The target is peptide-methionine (S)-S-oxide reductase from Alphaproteobacteria, possibly a single domain of it, and the binder is a 79-residue helical minibinder. Every structure here is modelled, and every statement about binding is a prediction drawn from that model rather than a measurement.

Target sequence: MFLEAWDALPLGTFHGEAAGRRYVVTRSVFAGGAAQKLVAEELGGTDYISANVYRLAAGARLKPCEMPEEKVVRFVRDLVPD

Starting design: SEEQREEFKRRFRELVRRAMEEARDDREVRNQLKHLEELIEEQELEGVEEILRIAKDFMEKLAGFADEAIRVYREIMAQ

Computed backbone of the complex, before any changes:
Amino acid sequence: MFLEAWDALPLGTFHGEAAGRRYVVTRSVFAGGAAQKLVAEELGGTDYISANVYRLAAGARLKPCEMPEEKVVRFVRDLVPD
Amino acid sequence: SEEQREEFKRRFRELVRRAMEEARDDREVRNQLKHLEELIEEQELEGVEEILRIAKDFMEKLAGFADEAIRVYREIMAQ
Repeated sequence: MFLEAWDALPLGTFHGEAAGRRYVVTRSVFAGGAAQKLVAEELGGTDYISANVYRLAAGARLKPCEMPEEKVVRFVRDLVPD
Repeated sequence: SEEQREEFKRRFRELVRRAMEEARDDREVRNQLKHLEELIEEQELEGVEEILRIAKDFMEKLAGFADEAIRVYREIMAQ
């Protein structure tokens, strides 16, 4: 499930691999955890992932930053932190 | 009420449009404003203040926008 995979990722900056590419990834929390941001940049390449998760009383919401939701979901599902 | 919801969303969209123009050179602020607009459109009135308070805490550049939007929300809810 997406949110389970998202929550399992380290907070702060870490390295990892997804689909045979290596990334530097930063997951940050704001507003007591109600807003979270993930940014990933490919090492030695040009791939880039950016998205926020908002945890509202009505439920969690994934909001990509200028990219398809599917790209973010696939990345988080595939990402294996070091 | 539905009328309150429609009125708030109309006024909120205008606030977002103005904030977007002020932030035309700041992609990060524009992305956050877009997210707030989407979240607000998805909510019943009861969830609006929660979202705006998150925005206020999330990014310093959005605090003034969030404060103004909260004032509008409270004005409409007092009707």

The binder rests helices 2 and 3 against the target's strands and adjoining loops. On helix 2, Gln32 and His35 hydrogen-bond to target Asn52 and Tyr54, Leu39 packs alongside, and Arg27, Glu38 and Glu42 form salt bridges. On helix 3, Glu50 and Ile51 meet target Leu56, while Ile54, Asp57 and Phe58 cover target Phe30, Ala31, Ala34 and Ala35. Each mutant is compared with the current lead, initially this design, and all mutations are in the binder.

## Mutant 1: positions 27, 38 and 51

Lysine goes in place of Arg27, tyrosine in place of Glu38 and tyrosine in place of Ile51. The old residues respectively pair with target Glu66, pair with Lys63 and touch Leu56. Predicted binding is sharply reduced. The mutant cannot be placed reliably on the target, so its contacts are unknown. Disturbed salt bridges and two bulky rings may both contribute.

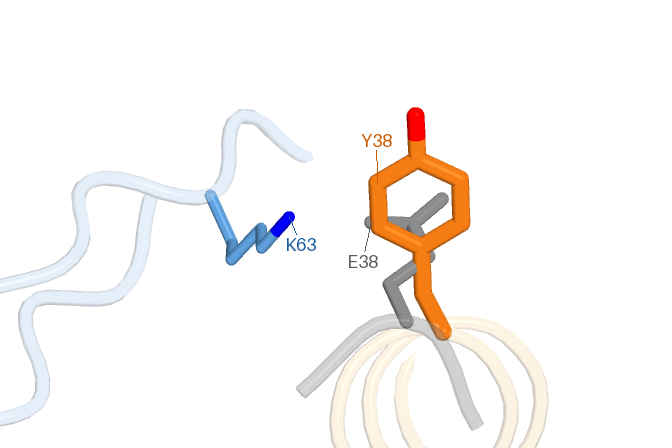
Tyrosine in place of Glu38 near target Lys63, with the old side chain gray, the new one orange and the target blue. These views use one predicted model apiece and draw its polar contacts as dashes; the description keeps to bonds found in a majority of the models.

## Mutant 2: positions 27, 35 and 39

This mutant has histidine in place of Arg27, asparagine in place of His35 and aspartate in place of Leu39. Arg27 pairs with target Glu66, His35 hydrogen-bonds to target Asn52, Tyr54 and the backbone of Lys63 and Pro64, and Leu39 lies against target Tyr54, Arg61 and Lys63. The mutant ranks far lower. No dependable pose emerges. Burying a carboxylate at position 39 could be costly, though its effect is not isolated.

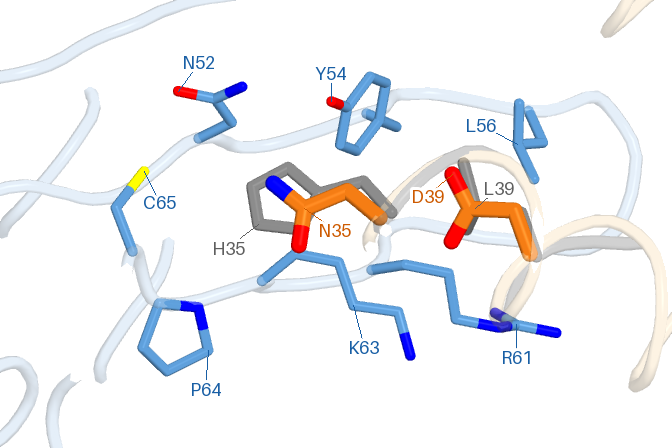
Asparagine in place of His35 and aspartate in place of Leu39, overlaid on the earlier pose near target Asn52, Tyr54 and Lys63.

## Mutant 3: positions 38, 39 and 54

Valines go in place of Glu38 and Leu39, which both contact target Lys63, and glutamate in place of Ile54, which covers target Ala31 and Ala34. The calculation strongly disfavors the combination and leaves its position on the target uncertain. Valine is a poor helix former, and alanines offer a charge no partner, so several causes are plausible.

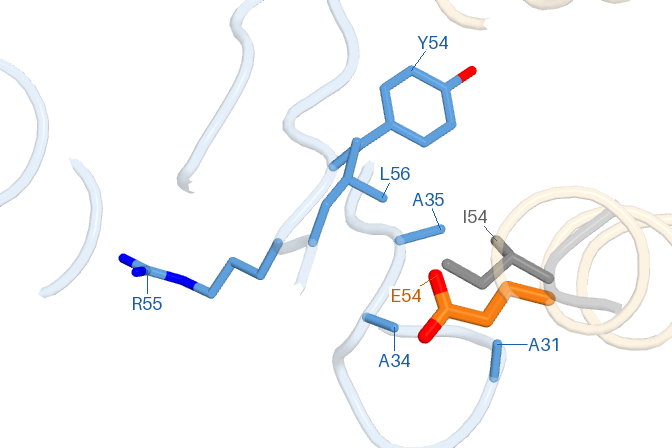
Glutamate in place of Ile54, overlaid on the earlier pose near target Ala31, Ala34 and Leu56.

## Mutant 4: position 38

The only mutation is lysine in place of Glu38, a salt-bridge partner of target Lys63. It is predicted to bind worse. Lys38 hardly reaches that residue, and binder Ile54 loses contact with target Ala31. Repulsion between the two lysines is a likely reason.

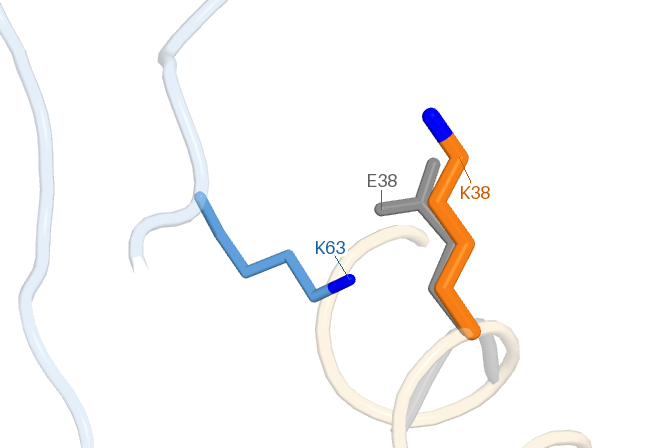
Lysine in place of Glu38, beside target Lys63.

## Mutant 5: positions 27, 54 and 58

Valine goes in place of Arg27, glutamine in place of Ile54 and glutamate in place of Phe58. Arg27 pairs with target Glu66, and the other two cover target Phe30 and the nearby alanines. The mutant scores far below the current lead.

Val27 has no lasting contact, Gln54 still meets target Ala31 and Ala34, and Glu58 touches target Phe30 and hydrogen-bonds to Asn52. Binder Asn31 leaves target Glu66, and binder His35 loses its hydrogen bonds to target Asn52 and Tyr54. Polar groups on a nonpolar patch and a loosened helix 2 probably share the cost.

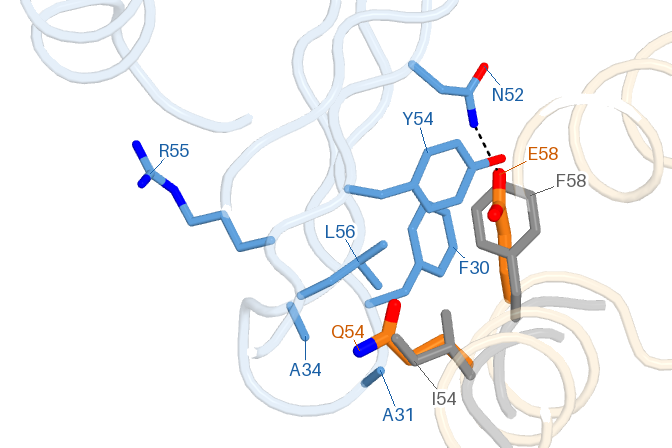
Glutamine in place of Ile54 and glutamate in place of Phe58, near target Phe30, Ala31, Ala34 and Asn52.

## Mutant 6: position 31

Isoleucine is tried in place of Asn31, which rests against target Glu66. Predicted binding is improved, and this mutant becomes the current lead. Ile31 keeps that contact and adds target Cys65. A nonpolar side chain likely covers this loop better, without the cost of stripping water from an amide.

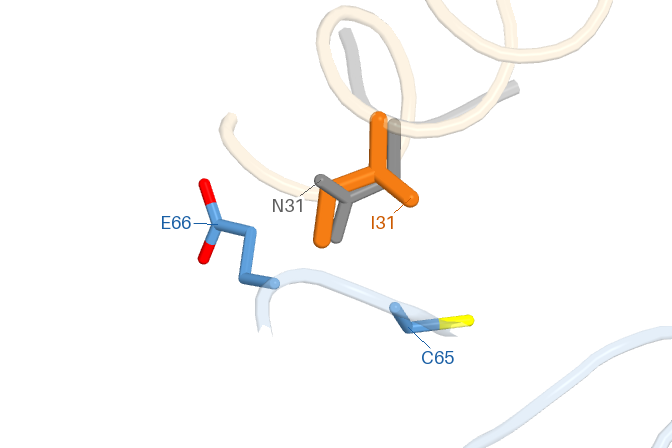
Isoleucine in place of Asn31, with target Cys65 and Glu66.

## Mutant 7: positions 42, 43 and 54

The mutations are tryptophan in place of Glu42, phenylalanine in place of Gln43 and methionine in place of Ile54. Glu42 pairs with target Arg61 and Lys63, the loop residue Gln43 grazes target Leu56, Ala58 and Arg61, and Ile54 covers target Ala31 and Ala34. The mutant ranks lower.

Trp42 lies on target Arg61, Phe43 on Leu56 and Ala58, and Met54 on Ala34, Ala35 and Tyr54. The extra packing apparently fails to offset the lost salt bridges and the lost contact between binder Leu39 and target Lys63.

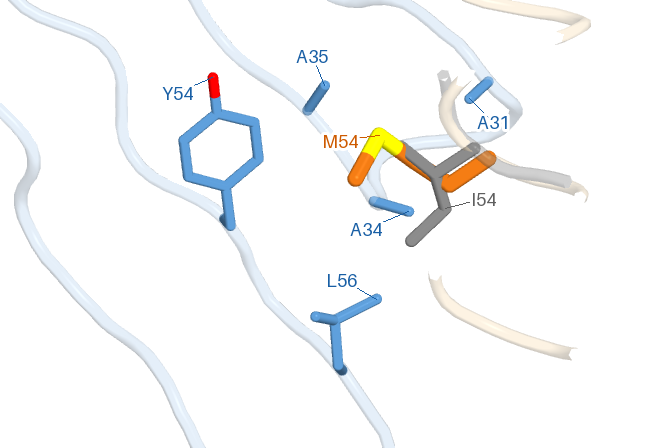
Methionine in place of Ile54, near target Ala34, Ala35 and Tyr54.

## Mutant 8: positions 55, 58 and 60

Phenylalanine goes in place of Ala55, serine in place of Phe58 and proline in place of Glu60. Only Phe58 has steady target contacts, with Phe30 and Ala35. The calculation favors this mutant, and all three mutations join Ile31 in the current lead.

Phe55 reaches target Tyr54, Ser58 retains only target Phe30, and Pro60 stays off the interface in a loop. Binder His35 gains target Cys65 but gives up Tyr54 and the hydrogen bond to Asn52. The new aromatic contact is a plausible source of the gain, but no mutation can be credited alone.

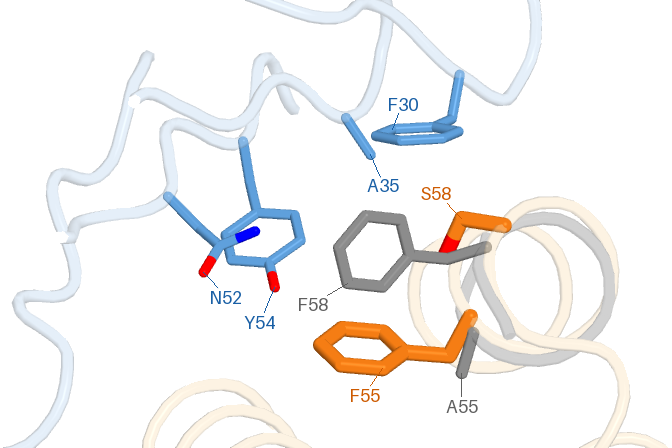
Serine in place of Phe58 and phenylalanine in place of Ala55, near target Phe30, Ala35 and Tyr54.

## Mutant 9: position 66

Isoleucine goes in place of Ala66, a helix 4 residue with no stable target contact. Predicted binding is essentially unchanged, and the mutation is not kept. Ile66 also misses the target, which probably explains the indifference.

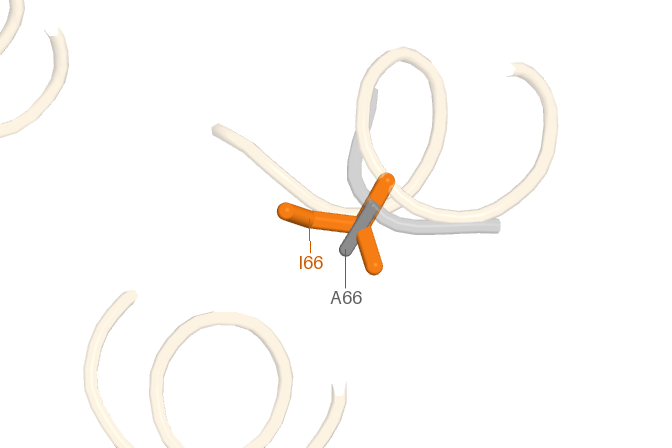
Isoleucine in place of Ala66, with no target residue near enough to draw.

## Mutant 10: positions 32 and 58

Leucines go in place of Gln32, which hydrogen-bonds to target Asn52 and Tyr54, and Ser58, which touches target Phe30. The mutant scores above the current lead and replaces it, carrying both leucines forward.

Leu32 only brushes the glutamine's former partners, while Leu58 spreads over target Phe30, Ala31 and Ala35. Binder His35 leaves target Cys65 and recovers its packing and hydrogen bond with Tyr54. Fuller nonpolar coverage and a reseated histidine may both help, and the glutamine's hydrogen bonds appear dispensable.

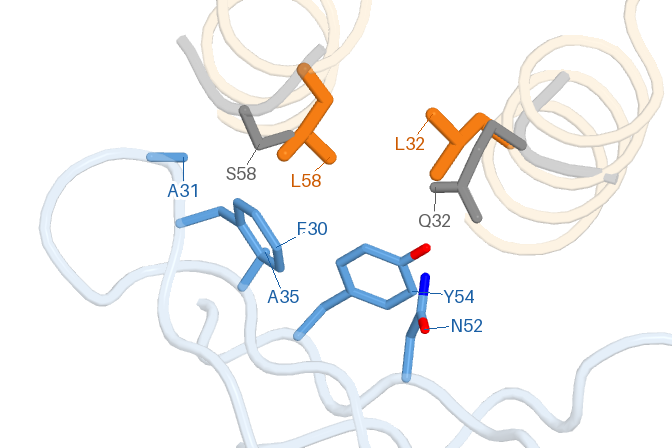
Leucines in place of Ser58 and Gln32, with target Phe30, Ala31, Ala35, Asn52 and Tyr54.

## Mutant 11: positions 35 and 50

This mutant carries aspartate in place of His35 and valine in place of Glu50. His35 contacts target Asn52, Tyr54, Lys63 and Pro64, while Glu50 touches target Leu56 and hydrogen-bonds to the Ala57 backbone. Predicted binding is reduced.

Asp35 hydrogen-bonds to target Asn52 and Tyr54 but no longer to the backbone of Lys63 and Pro64, and Val50 makes no lasting contact. Losing backbone hydrogen bonds at both sites is a likely cause.

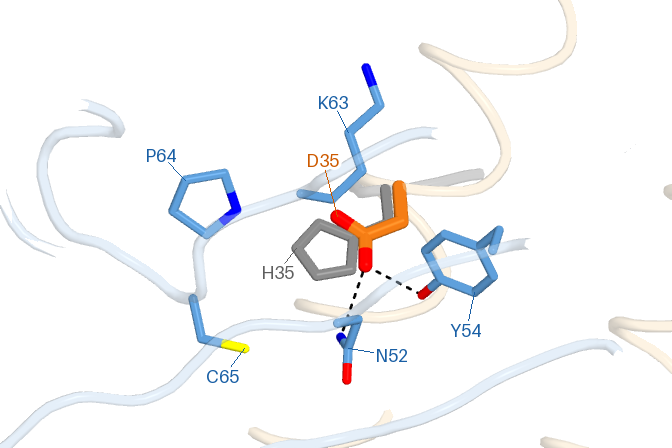
Aspartate in place of His35, near target Asn52, Tyr54, Lys63 and Pro64.

## Mutant 12: position 28

Aspartate goes in place of Glu28, which in the current lead forms a salt bridge from helix 2 to target Lys37. The two designs rank about level, so Glu28 stays. The shorter side chain loses the bridge, suggesting that this pair adds little, perhaps because water competes for both charges.

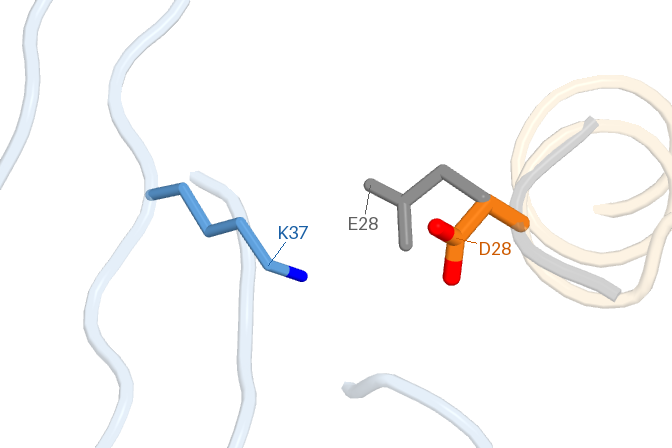
Aspartate in place of Glu28, with target Lys37.

## Mutant 13: positions 38, 43 and 50

Aspartate goes in place of Glu38, tyrosine in place of Gln43 and valine in place of Glu50. Glu38 pairs with target Lys63, Gln43 skims target Leu56 and Ala58, and Glu50 holds target Leu56 and Ala57. The mutant is predicted to bind worse.

Asp38 scarcely reaches its partner and Val50 disengages, although Tyr43 settles against target Leu56 and Ala58 and helix 3 gains contacts elsewhere. Val50 also appears in mutant 11, which casts suspicion on it without isolating it.

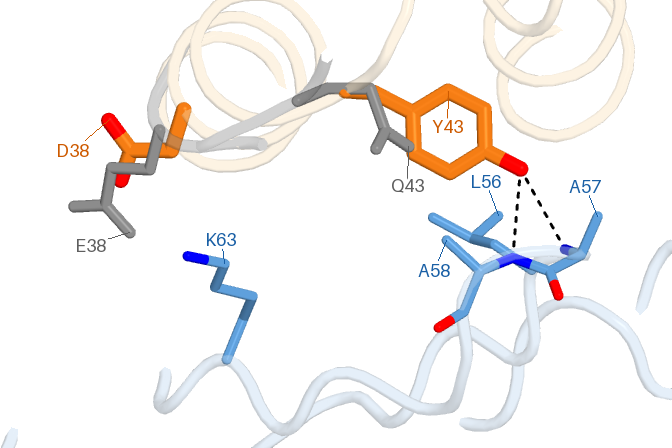
Tyrosine in place of Gln43 and aspartate in place of Glu38, near target Leu56, Ala58 and Lys63.

## Mutant 14: position 54

Valine is tried in place of Ile54, which now rests on target Ala34. The calculation shows no clear preference, and isoleucine is retained. Val54 keeps the same contact, and binder Glu50 adds packing against target Ala57. A smaller nonpolar side chain seems sufficient here.

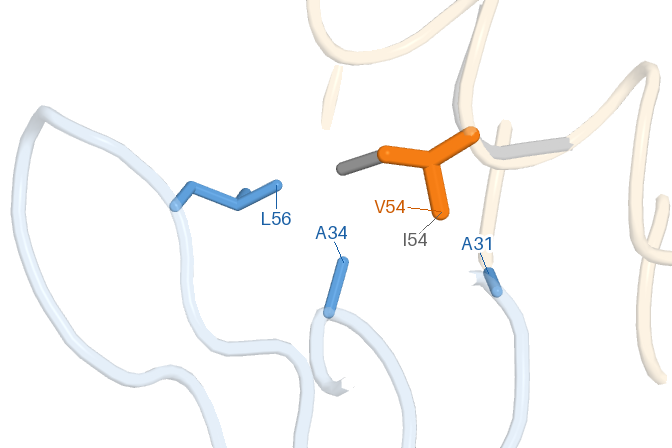
Valine in place of Ile54, with target Ala31, Ala34 and Leu56.

## Mutant 15: positions 21 and 46

Arginine goes in place of Glu21 on helix 1, and aspartate in place of Glu46 on helix 3. Neither glutamate has a steady target contact. Predicted binding is about the same, and the current lead stands. The new residues also stay clear of the target, consistent with their lack of effect.

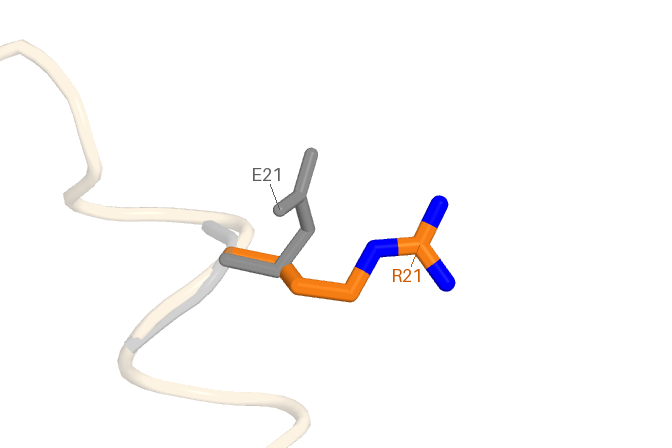
Arginine in place of Glu21, with no target residue close enough to show.

## Mutant 16: positions 27, 35 and 39

The mutations are valine in place of Arg27, threonine in place of His35 and glutamate in place of Leu39. Arg27 pairs with target Glu66, and the other two both press against target Tyr54 and Lys63. The mutant ranks far lower. As with mutant 2, changing these three positions leaves no trustworthy pose. The group probably anchors helix 2, though the share of each residue is unknown.

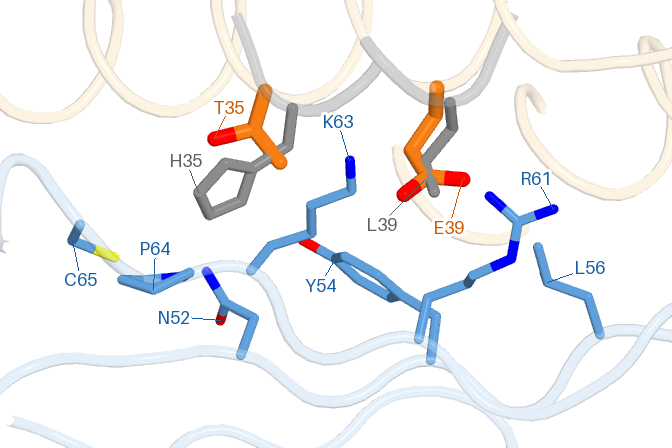
Threonine in place of His35 and glutamate in place of Leu39, overlaid on the earlier pose near target Asn52, Tyr54, Arg61 and Lys63.

## Mutant 17: positions 42 and 58

Glutamine goes in place of Glu42, now paired with target Lys63, and serine in place of Leu58, which covers target Phe30, Ala31 and Ala35. The mutant scores below the current lead.

Gln42 only grazes target Arg61 and Lys63, Ser58 keeps just target Phe30, and binder Asp57 loses target Ala31. Both the missing charge and the thinner packing may matter. Serine's presence in mutant 8 is therefore no evidence that it helps.

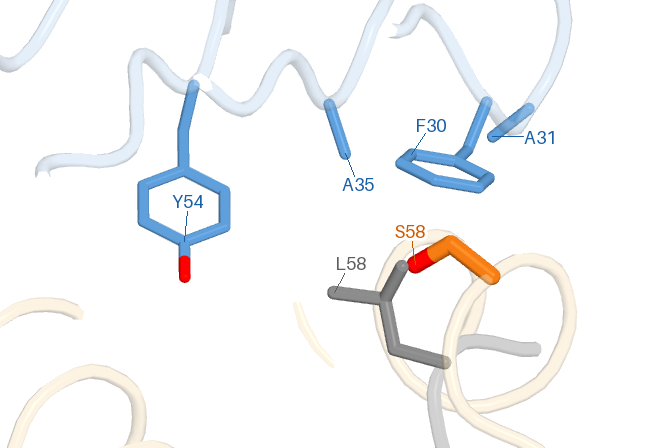
Serine in place of Leu58, near target Phe30, Ala31 and Ala35.

## Mutant 18: positions 38 and 43

Leucine goes in place of Glu38, the partner of target Lys63, and valine in place of Gln43, which brushes target Leu56 and Ala58. Predicted binding is effectively unchanged, and neither mutation is kept. Leu38 lies against target Lys63, while Val43 just skims target Leu56. Packing along the lysine's hydrocarbon chain may substitute for the salt bridge.

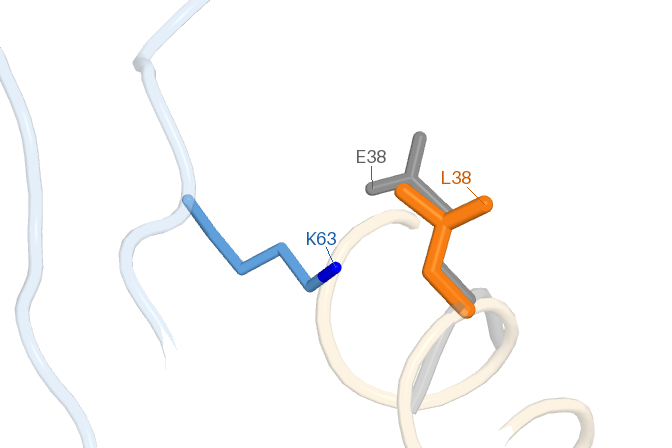
Leucine in place of Glu38, beside target Lys63.

## The resulting design

The best design overall is mutant 10, which is predicted to bind far better than the start. It has isoleucine in place of Asn31, leucine in place of Gln32, phenylalanine in place of Ala55, leucine in place of Phe58 and proline in place of Glu60, and its interface is modelled with confidence.

Final sequence: SEEQREEFKRRFRELVRRAMEEARDDREVRILLKHLEELIEEQELEGVEEILRIFKDLMPKLAGFADEAIRVYREIMAQ

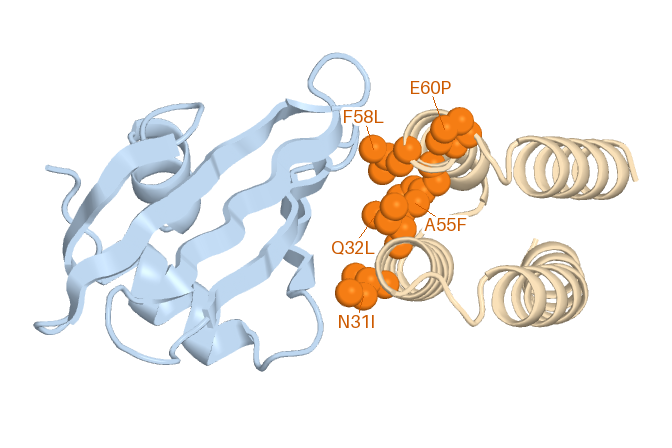
The whole final complex, with the target pale blue, the binder pale orange and the side chains that differ from the start as orange spheres.

## What the target wants from a binder

On binder helix 2, the predictions favor histidine at 35, which packs against target Tyr54 while hydrogen-bonding to the target backbone, flanked by leucine at 39 and arginine at 27 opposite target Glu66. The evidence for these three comes from combined mutations. A nonpolar side chain at 31, isoleucine against target Cys65 and Glu66, is the only gain isolated by a single mutation. Near target Lys63, the favored designs keep glutamate at 42, while 38 appears to accept glutamate or leucine.

On binder helix 3, the predictions favor mostly nonpolar coverage: phenylalanine at 55 against target Tyr54, leucine at 58 over target Phe30 and its neighboring alanines, and isoleucine or valine at 54. They also retain isoleucine at 51 against target Leu56 and glutamate at 50 reaching the target Ala57 backbone.

The calculation disfavors lysine at 38, along with combinations that replace His35, put acidic residues at 39, 54 or 58, or trade the polar contacts of 42 and 50 for extra aromatic packing. Shortening binder Glu28, or making the tested changes away from the interface at 21, 46 and 66, offers no predicted benefit.